# Antibody Fv variants against HndB

This site on HndB, a subunit of an NADP-reducing hydrogenase from Clostridia, poses a mixed chemical problem. Its largely helical surface sets aromatic rings among acidic and basic side chains, so a binder must cover greasy patches while accommodating charges of both signs.

Target sequence: MISLADLNEIKRSYREPEGVQIVVRLGICGASVGAKEVFETFKNVVKEKGITGVRIYTTGCIGLCSQEPVVDVVVPGMPRVTYTFVTPEKARGIIFHHIERKQIIKEWVIPNLG

Starting Fv: VH: QVQLQESGPGLVKPSETLSLTCTVSGFSVSDYASHWVRQAPGKGLEWLGVIYAKGRTYYNTPFTSRLTISVDTSKNQFSLKLSSVTAADTAVYYCAREDSLALAHWGQGTLVTVSS VL: EIVLTQSPDFQSVTPKEKVTITCRASQSVYGFLHWYQQKPDQSPKLLIKHGSELHSGIPSRFSGSGSGTDFTLTINSLEAEDAATYYCQQSFGPPLTFGQGTKLEIK

Co-folded model of the target and the binder:
Amino acid sequence: MISLADLNEIKRSYREPEGVQIVVRLGICGASVGAKEVFETFKNVVKEKGITGVRIYTTGCIGLCSQEPVVDVVVPGMPRVTYTFVTPEKARGIIFHHIERKQIIKEWVIPNLG
Amino acid sequence: QVQLQESGPGLVKPSETLSLTCTVSGFSVSDYASHWVRQAPGKGLEWLGVIYAKGRTYYNTPFTSRLTISVDTSKNQFSLKLSSVTAADTAVYYCAREDSLALAHWGQGTLVTVSS
Amino acid sequence: EIVLTQSPDFQSVTPKEKVTITCRASQSVYGFLHWYQQKPDQSPKLLIKHGSELHSGIPSRFSGSGSGTDFTLTINSLEAEDAATYYCQQSFGPPLTFGQGTKLEIK
């Protein structure tokens, strides 16, 4: 049984990610070897560059299988952005431009259906 | 209006440190990425490095051990130090401000000669 | 390191002719490529940004095209004042790199 005090302790010890997030879609829709490679590229490049405060994790497919690899980027103070057809090369570009320079790469963003 | 002006010694002896300052007006160095680019006589442009507004630097690979780029926000300046110079470092040195990833604003350049 | 190779290295041209200069990248730089003009004893001057966007104050006879690895700078009616060296430059990622330059002279 979890008490109210236990829930507050868990909430206190688990902090909502407040920094930059990179979310790689690695879902059922794609046995996408490319998405796994992109995820590892983000992790490796962030470590190589010594960038801190970036949480990199995976989530499931969101119905965009034909546009995989799909990556969401969250930067505090900026809108959430979804990139499609992401490659290891583009992952490096996302880190340099979006994460480090705070500049969205508009040409890579999934278009709104308007 | 945006202006950049390089300053520093025009002559530096081999093995010493080349030190240049870029004084800017019309903007704050704390708001923009600041670049150094050089051009050896009769040669093309060579990117040296950048300092971002938050202090992150990137240096061109051959210069990673010798180059330091820094910013002084109180004086609205950014600086270049290149240690252990040789004659191969003789060049015109430009400071430049980035605007949407392009180098839209350049100083006039200053010639630095490395000679004994 | 992303290498940019311009062609030609040198071109002697007649006023009012159309001139093209190419820049080939060793890997895709997508749209992160810019063009500069440098006249003798002057600082470089930005002409085209992001492959095709004309910089403010640059005459409309200049245009840029391409994406990925192959880019072209075009001068649609060369004027005497366009005699200069032209450089492409990529900003996809550090280290930033310039092409070797293309020198245009007037016949």
């Amino acid at each position: 049984m979890i008490s109210l005090a236990d829930l507050n302790e868990i909430k206190r010890s688990y902090r909502e990610p407040e920094g930059v997030q990179i979310v790689v879609r690695l879902g059922i829709c794609g046995a996408s070897v490319g998405a796994k490679e992109v995820f590892e590229t983000f992790k490796n490049v962030v470590k190589e560059k010594g960038i801190t405060g970036v949480r990199i994790y995976t989530t499931g497919c969101i119905g965009l299988c034909s546009q995989e690899p799909v990556v969401d980027v969250v930067v505090p103070g900026m809108p959430r952005v979804t990139y499609t057809f992401v490659t290891p090369e583009k992952a490096r570009g996302i880190i340099f431009h979006h994460i480090e320079r705070k500049q969205i790469i508009k040409e890579w963003v999934i278009p709104n259906l308007g | 209006q945006v202006q950049l002006q390089e300053s520093g010694p025009g002559l530096v002896k081999p093995s010493e440190t080349l030190s240049l300052t870029c004084t800017v007006s019309g903007f704050s160095v704390s708001d923009y990425a600041s670049h150094w680019v050089r051009q050896a006589p009769g040669k093309g442009l060579e990117w040296l490095g950048v300092i971002y507004a938050k202090g992150r630097t990137y240096y061109n690979t051959p210069f990673t051990s010798r180059l330091t780029i820094s910013v002084d926000t109180s004086k609205n300046q950014f600086s270049l130090k290149l240690s252990s110079v040789t004659a191969a470092d003789t060049a015109v040195y430009y400071c430049a401000r980035e605007d949407s990833l392009a180098l839209a604003h350049w100083g006039q350049g200053t010639l630095v000669t490395v000679s004994s | 390191e992303i290498v940019l190779t311009q062609s030609p290295d040198f071109q002697s041209v007649t006023p009012k002719e159309k001139v093209t200069i190419t820049c080939r990248a060793s890997q895709s730089v997508y749209g992160f490529l810019h063009w500069y003009q440098q006249k003798p004893d002057q600082s470089p001057k930005l002409l085209i940004k992001h492959g095709s966007e004309l910089h403010s104050g640059i005459p409309s006879r200049f245009s840029g095209s391409g994406s990925g690895t192959d880019f072209t700078l075009t001068i649609n009616s060369l004027e005497a004042e366009d005699a200069a060296t032209y450089y492409c430059q990529q900003s996809f990622g550090p280290p930033l790199t310039f092409g070797q330059g293309t020198k245009l002279e007037i016949k």

All structures and outcomes here are computed rather than measured, so read every effect on binding as a prediction. Numbering is sequential along each chain, and binder residues are marked heavy or light.

At the start, heavy Y52, R56, Y58, E98 and L101 together engage target K49, F96, H97, E100 and R101. The light chain shares target F96 and H97 and also reaches E89, K90, G93, I105 and W108. Each design is compared with its parent, the best design so far.

## Heavy R56K + light Y30N

Does heavy R56K + light Y30N help, hurt or make no difference?

Prediction: It hurts. Heavy R56 forms a salt bridge with target E100 and a hydrogen bond to the target K49 backbone, while light Y30 rests against target K90 and W108. The variant cannot be placed reliably, and neither mutation can be blamed alone. The parent stays.

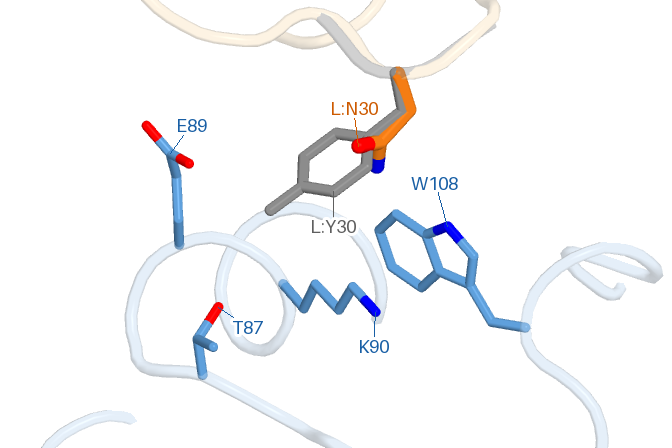
Light Y30N laid onto the parent's pose near target T87, E89, K90 and W108, with the old side chain gray, the new one orange and target residues blue. Each close-up shows one of several predicted models, with close polar atoms joined by dashes; the text goes by what most predictions agree on, which may be fewer bonds.

## Heavy Y52K + light F92R

Does heavy Y52K + light F92R make the Fv a weaker binder?

Prediction: Yes, weaker. Heavy Y52 lies against target F96 and R101, and light F92 against target E89, G93 and W108. Trading both rings for flexible cations may sacrifice that packing, but no dependable pose confirms it. Neither mutation is kept.

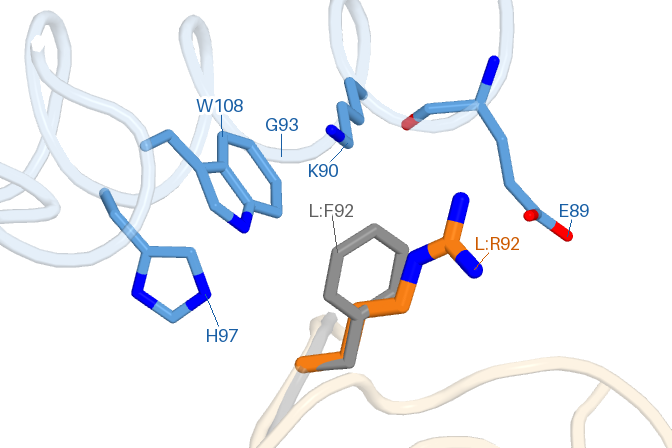
Light F92R overlaid on the parent's pose, with target E89, K90, G93, H97 and W108.

## Light F92W

What is the impact of light F92W on binding strength?

Prediction: Binding strength decreases. Besides its ring contacts, light F92 hydrogen-bonds through its backbone to target H97. Tryptophan is still aromatic but may be too bulky beside target G93 and W108, although its placement is uncertain. Phenylalanine stays.

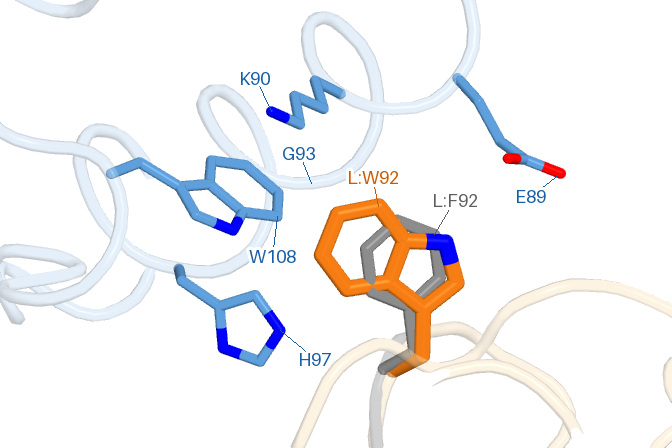
Light F92W overlaid on the parent's pose, with target E89, K90, G93, H97 and W108.

## Heavy E98D

Should heavy E98D be considered a gain-of-binding variant?

Prediction: No, it loses binding. Heavy E98 forms a salt bridge with target R101. Aspartate keeps the charge but is one carbon shorter, so it may fall short of that partner. No trustworthy pose emerges, and glutamate remains.

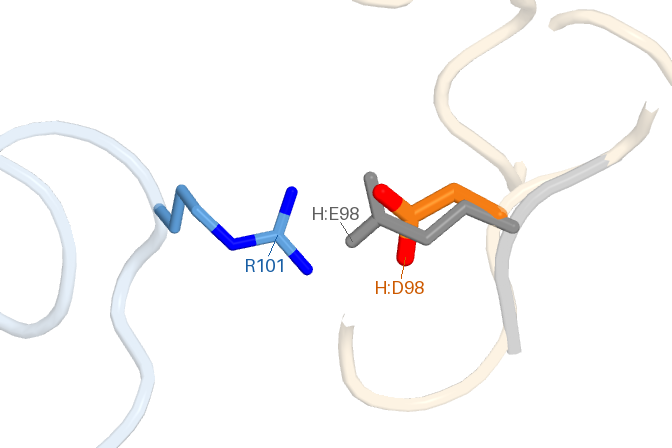
Heavy E98D laid onto the parent's pose beside target R101.

## Heavy L101F + light S28T

Does heavy L101F + light S28T compromise binding relative to the parent?

Prediction: Yes, it compromises it. Heavy L101 leans on target H97 and R101, whereas light S28 only grazes target E89. The larger ring could crowd the interface, but the pose is unresolved and the two effects cannot be separated. Both mutations are dropped.

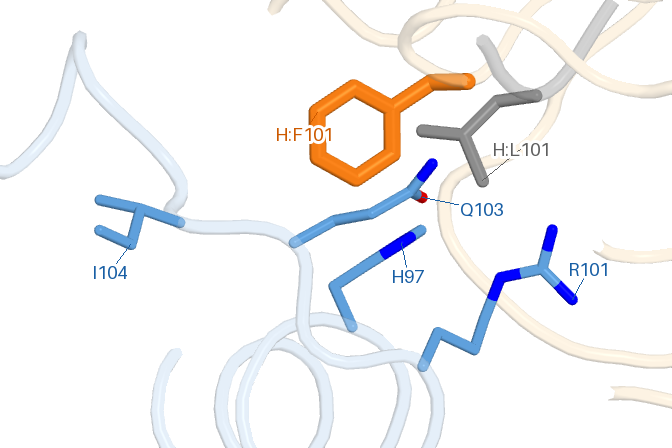
Heavy L101F with target H97, R101, Q103 and I104.

## Heavy A33N

How does heavy A33N rate: helpful, harmful or neutral?

Prediction: Harmful. Heavy A33, in CDR-H1, has no lasting contact with the target, and the variant has no reliable pose, so contacts do not explain the loss. Alanine stays.

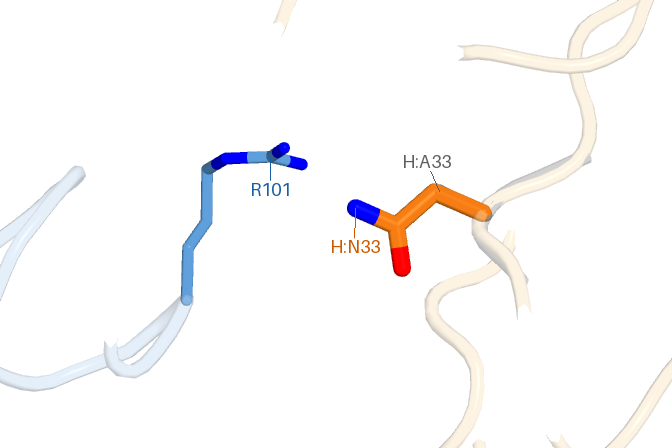
Heavy A33N laid onto the parent's pose, with target R101.

## Light F92L

Does light F92L weaken binding to HndB?

Prediction: Yes, it weakens it. Leucine preserves hydrophobicity, but its branched shape may fit against target G93 and W108 less well than a flat ring. Its own contacts are undetermined, and the parent stands.

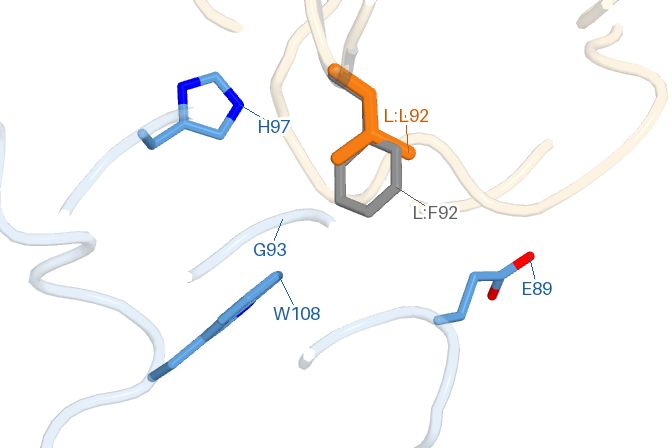
Light F92L overlaid on the parent's pose, with target E89, G93, H97 and W108.

## Light F92H

How does light F92H affect binding strength?

Prediction: Binding strength decreases. Histidine offers target W108 a smaller, more polar ring, and the complex cannot be modeled with confidence. Together with tryptophan and leucine, this suggests that the position depends on size, shape and hydrophobicity at once. Light F92 is retained.

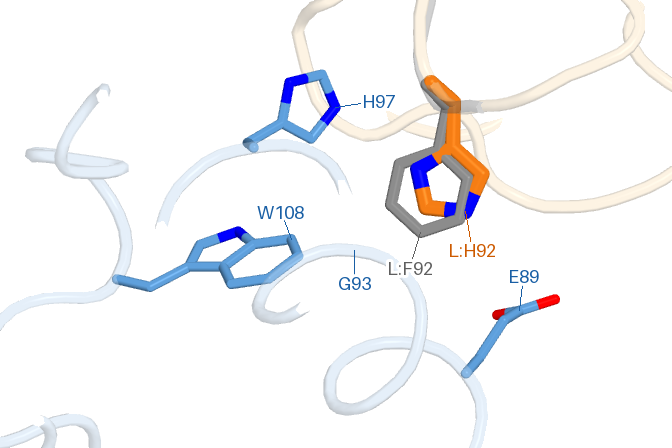
Light F92H overlaid on the parent's pose, with target E89, G93, H97 and W108.

## Light G93S

Is light G93S a gain-of-binding variant?

Prediction: No, it loses binding. Light G93, in CDR-L3, only brushes target F96. With no credible pose for the serine variant, the cause is unclear. The parent is unchanged.

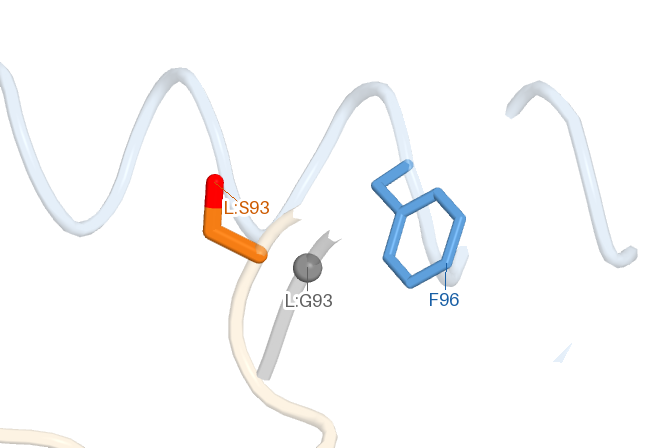
Light G93S beside target F96.

## Heavy L101S

Does heavy L101S compromise binding relative to the parent?

Prediction: No, it is a large improvement. Leucine at this CDR-H3 position presses against target H97 and R101, while serine makes only glancing contact with target R101. No new contact at this position explains the gain. A small polar side chain may relieve crowding or suit these polar neighbors better, which would also fit the loss in the design containing heavy L101F. Heavy L101S is carried forward.

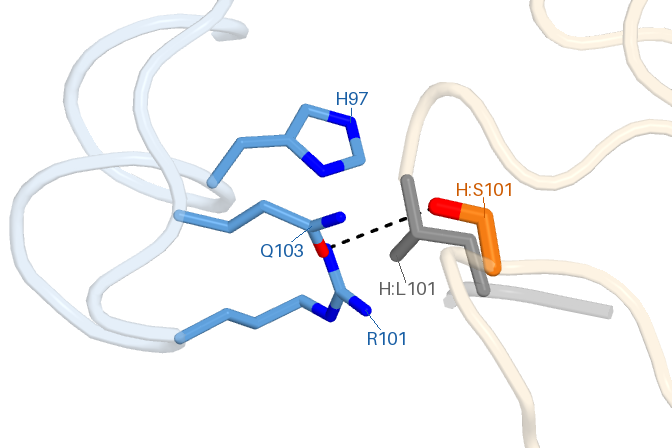
Heavy L101S with target H97, R101 and Q103.

## Heavy E98Q

Does heavy E98Q help, hurt or leave binding alone?

Prediction: It hurts badly. Glutamine has the length of glutamate but lacks the charge for a salt bridge with target R101, and the variant finds no convincing pose. Alongside heavy E98D, this implies that both charge and reach matter. Glutamate stays.

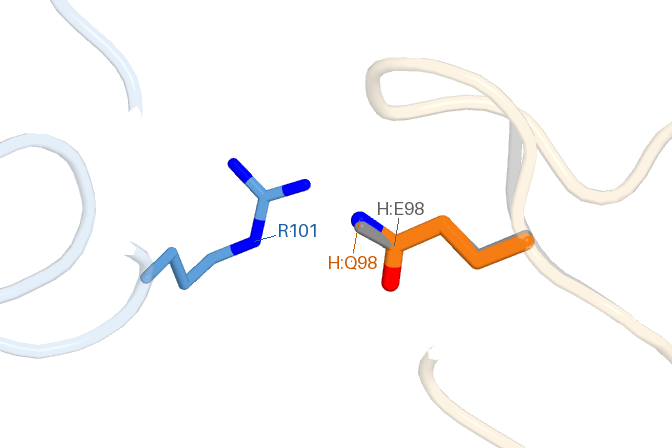
Heavy E98Q laid onto the parent's pose beside target R101.

## Heavy Y58M

Does heavy Y58M make the Fv a weaker binder?

Prediction: Yes, far weaker. Heavy Y58, in CDR-H2, hydrogen-bonds to target K49 and E100 while packing against target F96 and E100. Methionine has neither hydroxyl nor ring and probably cannot fill both roles, though its placement is unknown. Tyrosine remains.

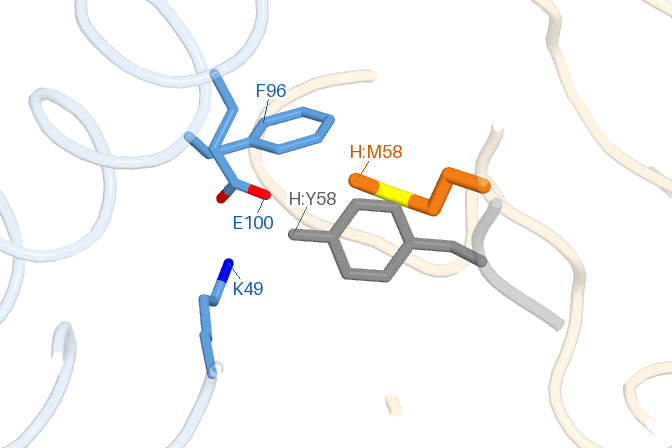
Heavy Y58M with target K49, F96 and E100.

## Light G93D

What does light G93D do to binding strength?

Prediction: Binding strength increases. Where glycine merely skims target F96, aspartate forms a salt bridge with target R92. This apparently outweighs the loss of the parent's hydrogen bond between light Y30 and target E89. Neutral serine cannot make such an ion pair, which may explain its different outcome on an earlier parent. Light G93D joins heavy L101S in the parent.

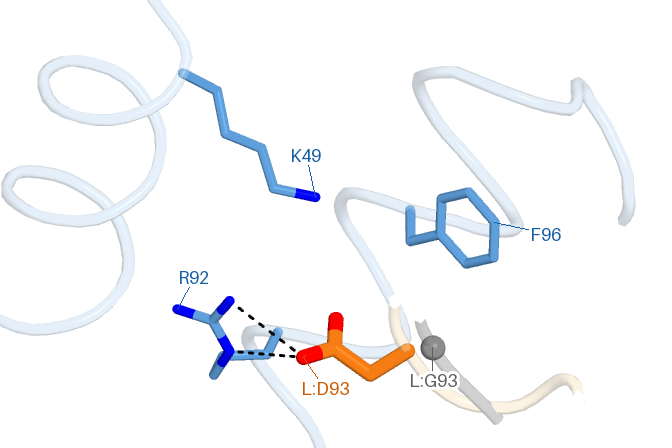
Light G93D with target K49, R92 and F96.

## Heavy Y58Q

Does heavy Y58Q count as a gain-of-binding variant?

Prediction: No, it loses a great deal of binding. Glutamine keeps the hydrogen bond to target E100 but gives up the one to target K49, along with the ring's packing. Heavy Y52 also leaves target F96, and heavy R56 loses its bond to the target K49 backbone. New packing of heavy R56 against target E100 and light L96 against target F96 seems not to compensate. The parent stays.

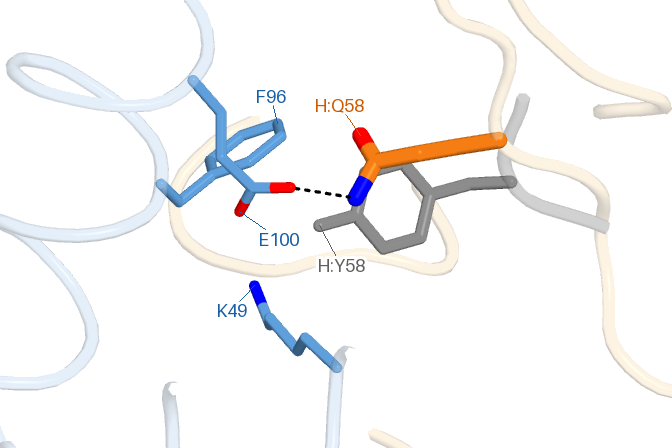
Heavy Y58Q with target K49, F96 and E100.

## Heavy Y52R

Is binding compromised by heavy Y52R?

Prediction: Yes, it is compromised. Tyrosine covers target F96 and R101, whereas arginine scarcely reaches target E100. That lost packing appears to outweigh gains elsewhere: heavy R56 settles against target K49, heavy S101 hydrogen-bonds to target Q103, and light Y30 regains its bond to target E89. The mutation is dropped.

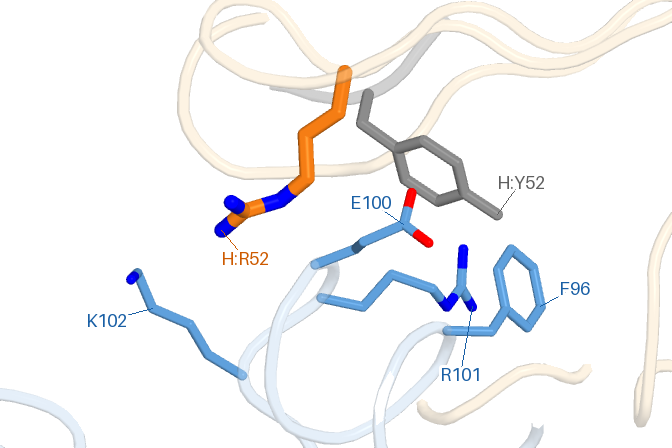
Heavy Y52R with target F96, E100, R101 and K102.

## Heavy Y58E

Is heavy Y58E helpful, harmful or neutral?

Prediction: Very harmful. Glutamate forms a salt bridge with target K49, but it loses the ring's packing and sits near the like charge of target E100. Heavy Y52 shifts from target F96 to E100, and heavy R56 meets target I51 while nearing the positive target K49. Repulsion and poorer coverage of target F96 plausibly cost more than the bridge returns. The parent stands.

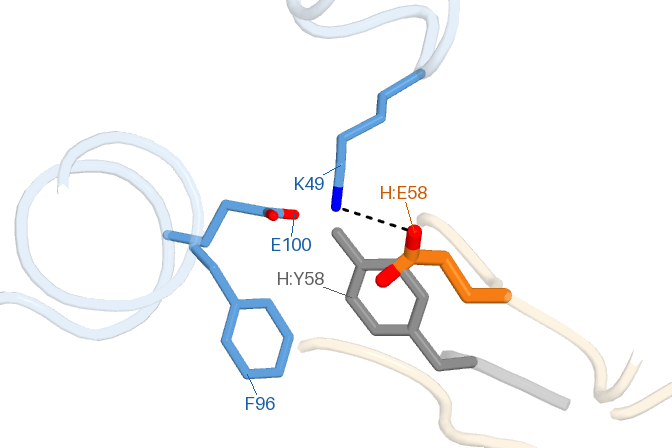
Heavy Y58E with target K49, F96 and E100.

## Heavy Y52L + heavy K54S

Does heavy Y52L + heavy K54S make a weaker binder of HndB?

Prediction: No, a stronger one. Heavy L52 packs against target E100 and R101, where tyrosine meets F96 and R101. Heavy K54 grazes target K102, while serine makes no persistent contact, perhaps easing repulsion between lysines. Target K49 loses its hydrogen bond with heavy Y58 but gains a salt bridge with light D93. Neither mutation can be credited alone, and both are carried forward.

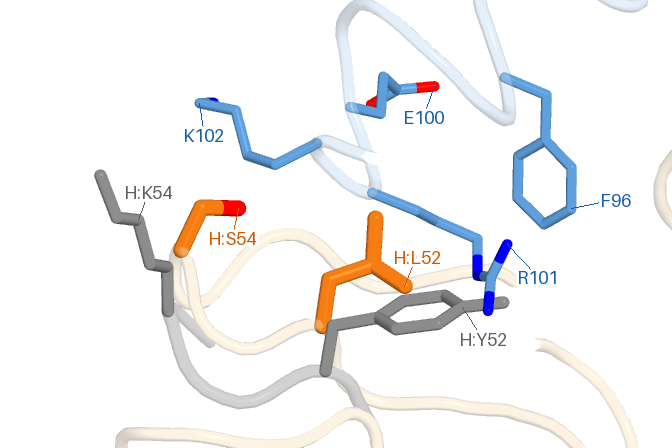
Heavy Y52L + heavy K54S with target F96, E100, R101 and K102.

## Heavy R56N + heavy Y58E

What is the impact of heavy R56N + heavy Y58E on binding strength?

Prediction: Binding strength decreases. Asparagine replaces neither the arginine's salt bridge with target E100 nor its bond to the target K49 backbone. Heavy E58 lies against target K49 and pairs with its charge, again close to target E100. Light D93 loses its own bridge to target K49, while light L96 gains contact with target F96. Either mutation could contribute to the loss, and neither is kept.

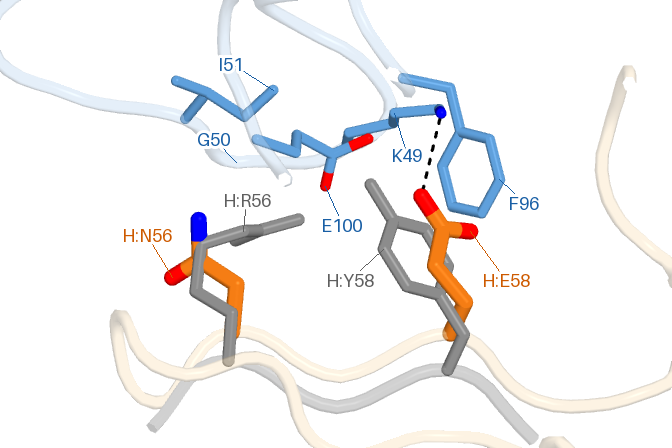
Heavy R56N + heavy Y58E with target K49, G50, I51, F96 and E100.

## Heavy Y52L + heavy K54S + heavy L101S + light G93D

This combination ranks highest in the series. It is predicted to bind far better than the start, and its interface is modeled with confidence.

Final Fv: VH: QVQLQESGPGLVKPSETLSLTCTVSGFSVSDYASHWVRQAPGKGLEWLGVILASGRTYYNTPFTSRLTISVDTSKNQFSLKLSSVTAADTAVYYCAREDSSALAHWGQGTLVTVSS VL: EIVLTQSPDFQSVTPKEKVTITCRASQSVYGFLHWYQQKPDQSPKLLIKHGSELHSGIPSRFSGSGSGTDFTLTINSLEAEDAATYYCQQSFDPPLTFGQGTKLEIK

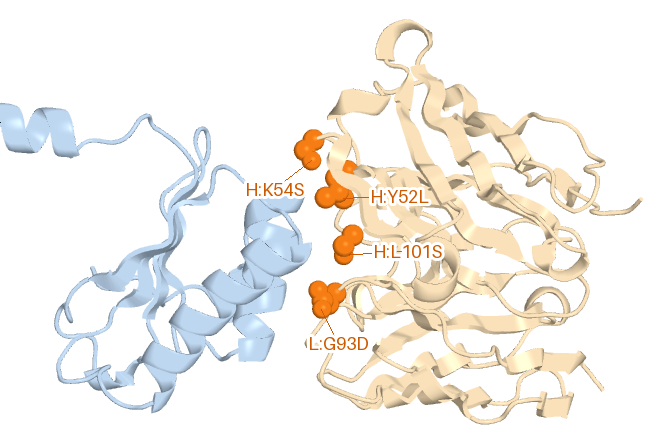
The whole final complex, with the target pale blue, the binder pale orange and side chains that differ from the start as orange spheres.

What does this target want from a binder?

The predictions favor two particular rings: tyrosine at heavy 58, covering target F96 and hydrogen-bonding to target E100, and phenylalanine at light 92, against target G93 and W108. Light Y30, F32 and P94 extend the packing, though none is varied alone.

Around these rings, they favor complementary charges with enough reach: glutamate at heavy 98 for target R101, and aspartate at light 93 for target K49 and R92. Heavy R56 pairs with target E100, though it is varied only alongside other mutations. Small, polar serine is preferred at heavy 101, and heavy L52 and S54 are favored as a pair.

The predictions argue against replacing either ring, shortening or neutralizing heavy E98, and placing bulk at heavy 101. They also disfavor a cation at heavy 52, asparagine at heavy 33 and serine at light 93. A new salt bridge looks most useful when it leaves existing packing intact and brings no like charges together.